# Fitting a minibinder to a short-chain dehydrogenase

The surface this binder covers, on a bacterial short-chain dehydrogenase, is the edge of a β-strand flanked by helices and loops rich in hydrophobic side chains. The 65-residue minibinder pairs its third strand with that edge and rests its two helices nearby.

Target sequence: MKEFKGRVAVVTGAASGIGRGMAATFVAAGMKVVLSDIEAPALEETTGALRAAGADVHAVRTDVSKPDQVDDLAKQTLSKYGAVHVLCNNAGILVGGITGWKSSLADWQ

Starting binder: MEEILRAAARKFGATVEELSDEELRILEAGARAFARRVGLPEPEYAYIFFNPDYPHPTFIFFYPD

Backbone model:
């Protein structure tokens, strides 16, 4: 993908840390961004700040450890923007649980 | 694209690395449920962001148009 402008990103863990920073980065690059986080108050604050700056964003409160909520995130993303070009996965526990995978797989330490 | 990610990494004090093809296949498992629901193909490439001040690395998957 050569250009970000007009394309769609989904960011999990978007309300804090690197996830919030990446959401802002994608917005600054002209992307439409779906913001996903389990912490509803922090998600609302992040969403409000980005919208006040003119961003095209859509928020979905999501516990990514729950398959039904991940399904809802996918449905809302497609309903709102019709595509996904970038997935920024910043939530702590991912489906599949691949924390620390580099040190266990590649002996790359 | 890489330039935008590198600028973000500098801003947040993070390191950024592109994943090898093997690493991408393994890491995809963590995104599989969402990608399956959306109907996304395999990612074309991905990056990892790591900052020791945060509890987990961040994975960024890029999909074809």

Every structure and outcome here is computed, with nothing measured in a lab. Each variant is made from the best design so far and compared with it.

## 1. What happens to binding with M1→L + A8→I + H56→Y + Y63→W?

It likely goes down. Binder L1 trades target M1 for V86, I8 adds target M22, and position 56 still has no steady partner. W63 keeps its backbone hydrogen bond to target H85 and adds V84 and L87. Elsewhere, binder F34, Y54 and T58 lose contacts, perhaps offsetting the new packing.

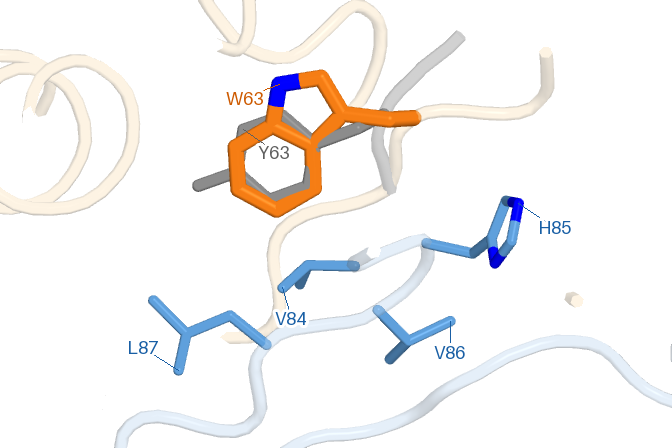
Y63→W beside target V84, H85 and L87, with the old side chain gray, the new one orange and target residues blue. Throughout, dashed lines are the polar contacts of just the one model drawn; the text goes by what most predictions agree on, which may be fewer bonds.

## 2. What is the verdict on I4→W + A33→V + R37→H + Y45→F?

Detrimental, by prediction. The binder's larger W4 spreads over target F4, T25, F26 and A29, V33 settles against V70, and F45 grazes M1. However, H37 turns a salt bridge with target D71 into a hydrogen bond, and binder I60 loses target M22. Either could outweigh the gains.

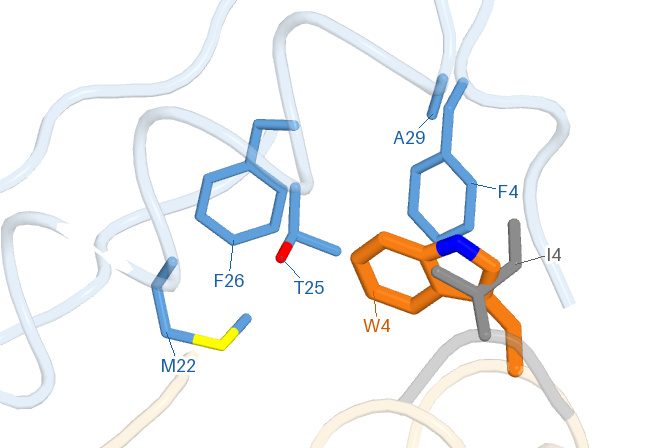
I4→W among target F4, T25, F26 and A29.

## 3. Does F59→Y + F62→Y improve, impair or maintain binding?

It likely impairs it. Both third-strand positions keep their contacts, and Y59 adds target L94. But the binder shifts, moving its F34 from target V10, L73 and A74 toward T12 and V64. The added hydroxyls may be hard to accommodate in the original pose.

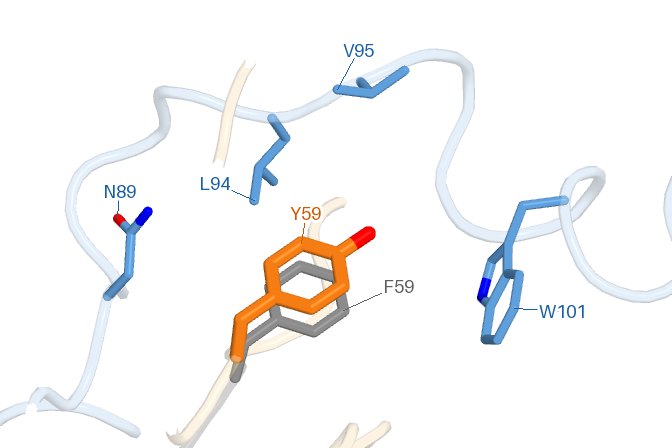
F59→Y near target N89, L94 and V95.

## 4. Would L5→R + A31→V strengthen the binder's grip?

No, the predicted grip is far weaker. Binder L5 only brushes target M22, and A31 lightly meets L87, N89 and V95. The variant cannot be placed reliably, so a buried charge or a crowded valine is only a guess.

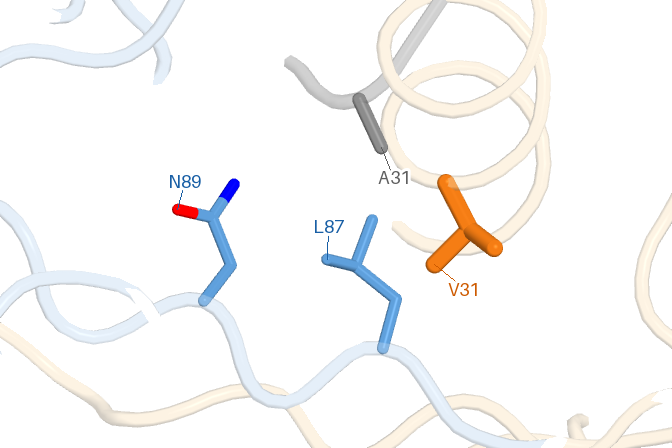
A31→V, overlaid on the earlier pose, beside target L87 and N89.

## 5. How would L27→A change engagement with the target?

It strengthens predicted engagement, and the swap is kept. On the binder's second helix, leucine grazes target I98, whereas alanine grazes V95. A smaller side chain may suit this target loop, though such faint contacts do not explain the gain.

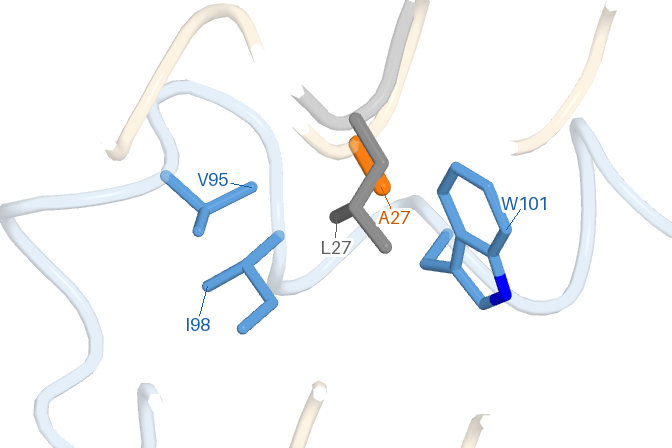
L27→A near target V95, I98 and W101.

## 6. What happens to binding with F50→Y + T58→S + F59→W + I60→P?

It likely drops sharply, and no reliable pose emerges. Binder F50 has no steady partner beforehand, but T58 and F59 hydrogen-bond to target N90 and N89, and I60 rests against M22 and C88. Proline fits β-strands poorly, making it a plausible, unproven culprit.

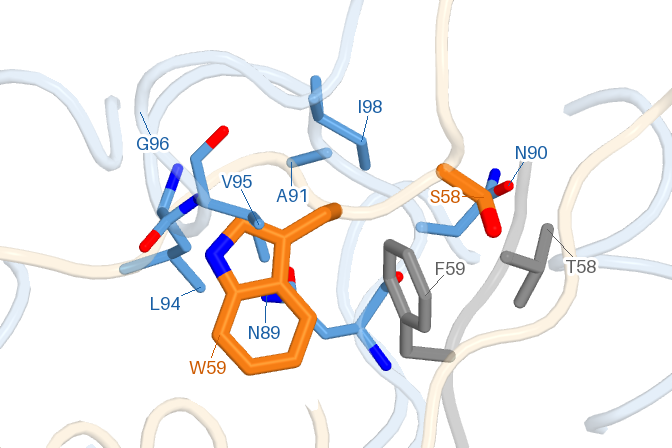
F59→W + T58→S, overlaid on the earlier pose, near target N89, N90 and V95.

## 7. What is the verdict on E2→D + F12→L?

Beneficial, by prediction, so both carry forward. Binder position 2 makes no lasting contact either way. On the first helix, L12 keeps target G21 but gives up phenylalanine's contact with M22. The contacts offer no clear reason for the improvement.

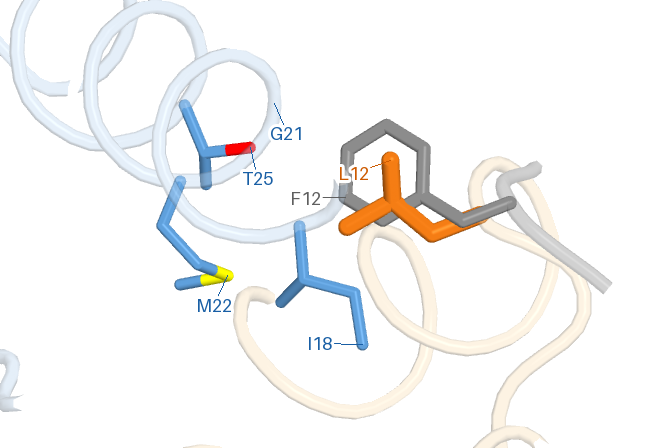
F12→L facing target I18, G21 and M22.

## 8. Does L19→M + A29→V + G30→Y + H56→N improve, impair or maintain binding?

It likely maintains it, and the swaps are left behind. Binder Y30 gains target L94 and a backbone hydrogen bond to N89, while N56 exchanges N90 and I98 for L94. M19 only skims target W101, and V29 has no steady partner. Gains and losses may cancel.

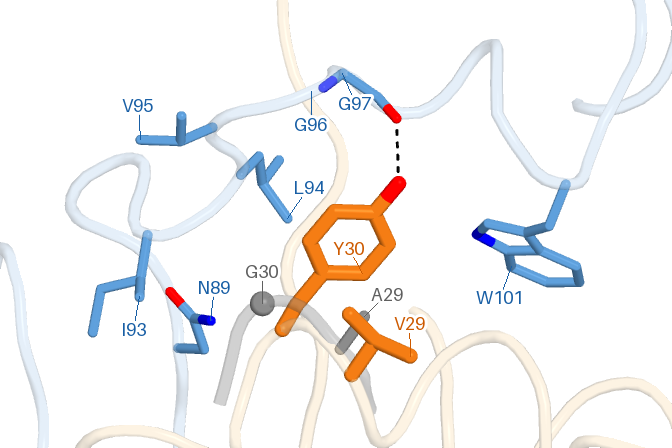
G30→Y + A29→V near target N89, I93 and L94.

## 9. Would R37→K strengthen the binder's grip?

No, predicted binding stays roughly where it is, so arginine remains. Lysine loses contact with target V70 but preserves the salt bridge to D71, suggesting that either positive side chain serves on this part of the second helix.

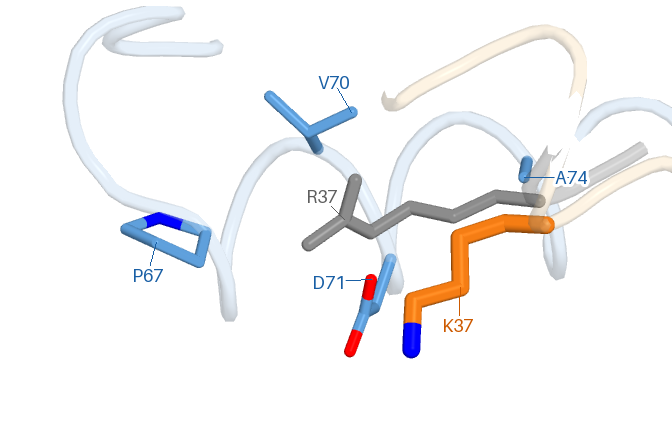
R37→K beside target V70 and D71.

## 10. How would L12→Q + F50→Y + Y63→V change engagement?

It greatly weakens modelled engagement. Binder Q12 still meets target G21, and V63 retains the backbone bond to H85, but Y50 loses phenylalanine's contact with L105. Added polarity at hydrophobic sites may hurt, although these modest changes hardly explain so large a fall.

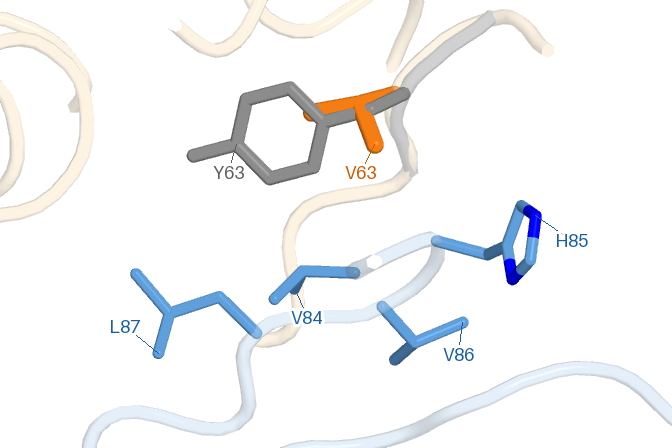
Y63→V alongside target V84, H85 and L87.

## 11. What happens to binding with A31→N + Y45→K + I60→L?

It likely goes up, making this the best design so far. Where alanine hardly reaches, binder N31 lies against target L87 and hydrogen-bonds to N89, giving that polar side chain's neighbourhood a matching amide. L60 trades target M22 for V86 while keeping F26 and C88, and position 45 stays unengaged. Either N31 or L60 could be helping.

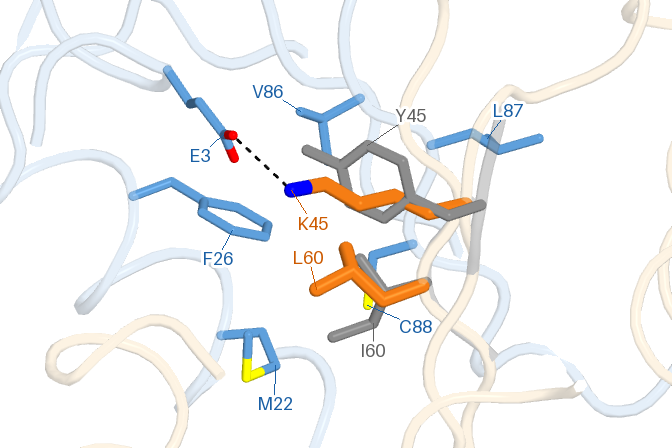
I60→L + Y45→K with target E3, F26, V86 and C88.

## 12. What is the verdict on I4→Y + F50→M + L60→M?

Likely detrimental. Binder Y4 adds target T25 and A29, hydrogen-bonding to the T25 backbone. However, M50 loses target W108, and M60 exchanges C88 for M22. Flexible methionines may fill these sites less snugly than the residues they replace.

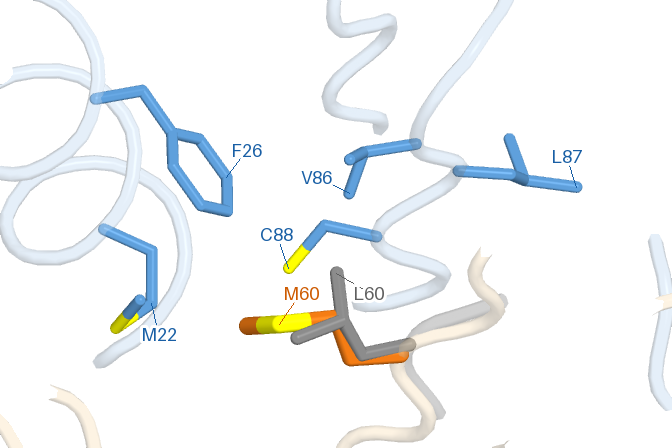
L60→M among target M22, F26, V86 and C88.

## 13. Does N31→L + L40→F + F50→R improve, impair or maintain binding?

It likely impairs it severely. Binder L31 resembles asparagine in size but cannot make its hydrogen bond to target N89, and R50 loses W108. F40 adds target A74 to its V84 contact, apparently without making up the difference.

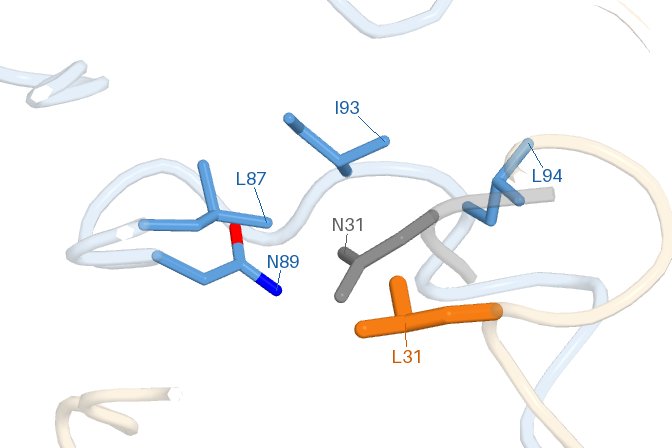
N31→L near target L87, N89 and L94.

## 14. Would E23→Q + L40→R strengthen the binder's grip?

No, it is expected to weaken it. Binder position 23 moves from target W101 to W108. In the binder's loop, R40 abandons target V84, while nearby R37 loses its packing against D71. Arginine is plausibly a poor replacement for leucine beside a hydrophobic valine.

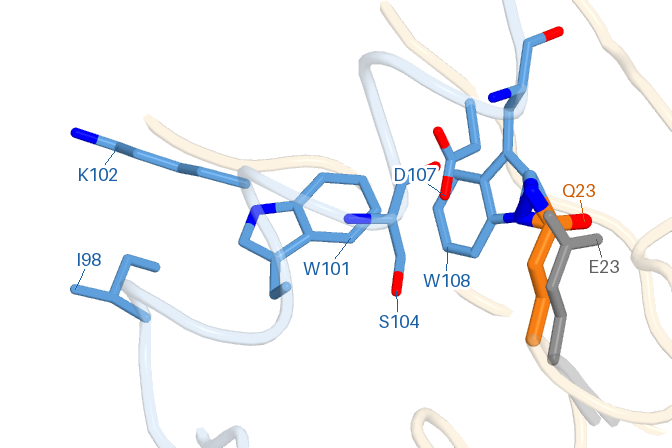
E23→Q near target W101 and W108.

## 15. How would E23→Q + E28→A + R37→K + E44→L change engagement?

It strengthens computed engagement, and all four swaps stay. Binder Q23 again moves to target W108, A28 brushes L94, and position 44 remains unengaged. K37 lacks the salt bridge to target D71, but also avoids arginine's close approach to positively charged K75. That relief, or removing three negative charges, may help. Q23's presence here also casts suspicion on R40 in the previous variant.

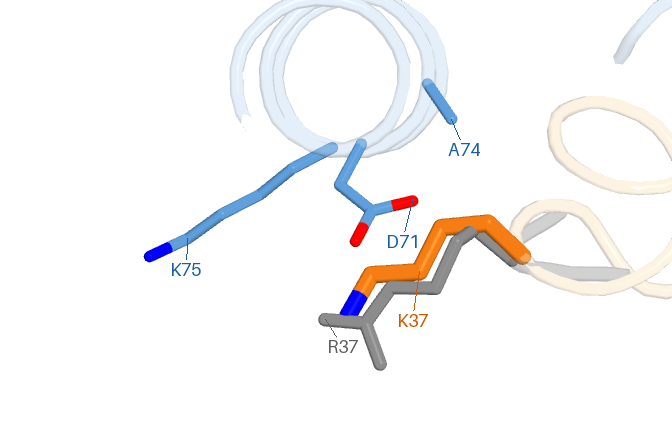
R37→K beside target D71, A74 and K75.

## 16. What happens to binding with I26→R?

It likely stays put, and isoleucine is retained. This second-helix position exchanges a glancing contact with target I98 for one with W101, so it probably contributes little in either form.

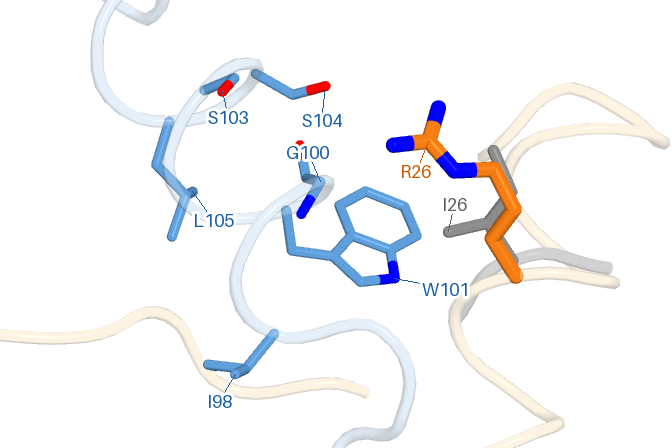
I26→R near target I98 and W101.

## 17. What is the verdict on I26→D + N31→A + L60→V + Y63→F?

Strongly detrimental, by prediction. Binder A31 forfeits the hydrogen bond to target N89, and the shorter V60 keeps C88 but loses F26 and V86. D26 stays peripheral, while F63 adds target V84 and L87. Thinner contact around the central strand is a plausible cause.

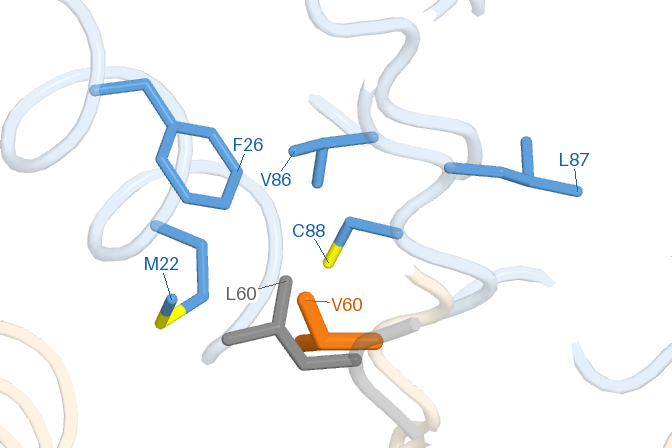
L60→V facing target F26, V86 and C88.

## 18. Does L12→M + Q23→R + G30→E + F34→L improve, impair or maintain binding?

It likely impairs it. Binder M12 and R23 keep their predecessors' partners, and E30 only skims the target. L34 loses target V10 and V84, suggesting that leucine underfills the hydrophobic pocket occupied by phenylalanine.

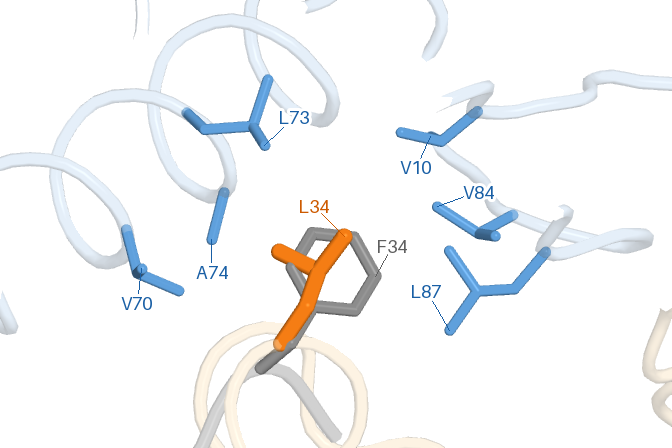
F34→L among target V10, V70, L73, A74, V84 and L87.

## What this target wants

The best design overall is variant 15, predicted to bind far better than the start. It carries E2→D + F12→L + E23→Q + L27→A + E28→A + A31→N + R37→K + E44→L + Y45→K + I60→L.

Final binder: MDEILRAAARKLGATVEELSDEQLRIAAAGNRAFARKVGLPEPLKAYIFFNPDYPHPTFLFFYPD

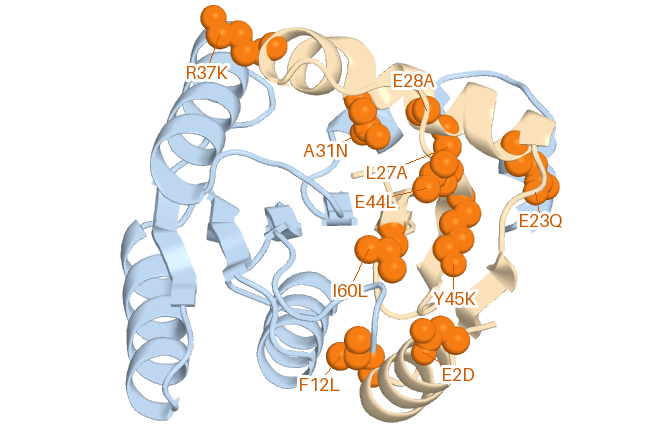
The final complex, with the target pale blue, the binder pale orange and side chains that differ from the start as orange spheres.

The predictions favor an intact third strand, with binder F59, F61 and Y63 making backbone hydrogen bonds to target N89, L87 and H85. At either end, binder T58 hydrogen-bonds to target N90 and D65 forms a salt bridge with R7.

Around that strand, they favor well-fitted hydrophobic side chains: binder F34 in the pocket reaching target V10, V38 and L40 against V84, L60 and F62 against V86, and L12 over G21. They also favor a small residue at binder position 27 and a hydrogen-bonding asparagine at 31, with lysine or arginine at 37.

The modelled results argue against proline or added ring hydroxyls in the third strand, large aromatics at binder position 4, branched hydrophobics at 31, arginine at 40, and replacing F50 or Y63. Most of these lessons come from grouped swaps, so they remain inferences; L27→A is the only predicted gain isolated to a single swap.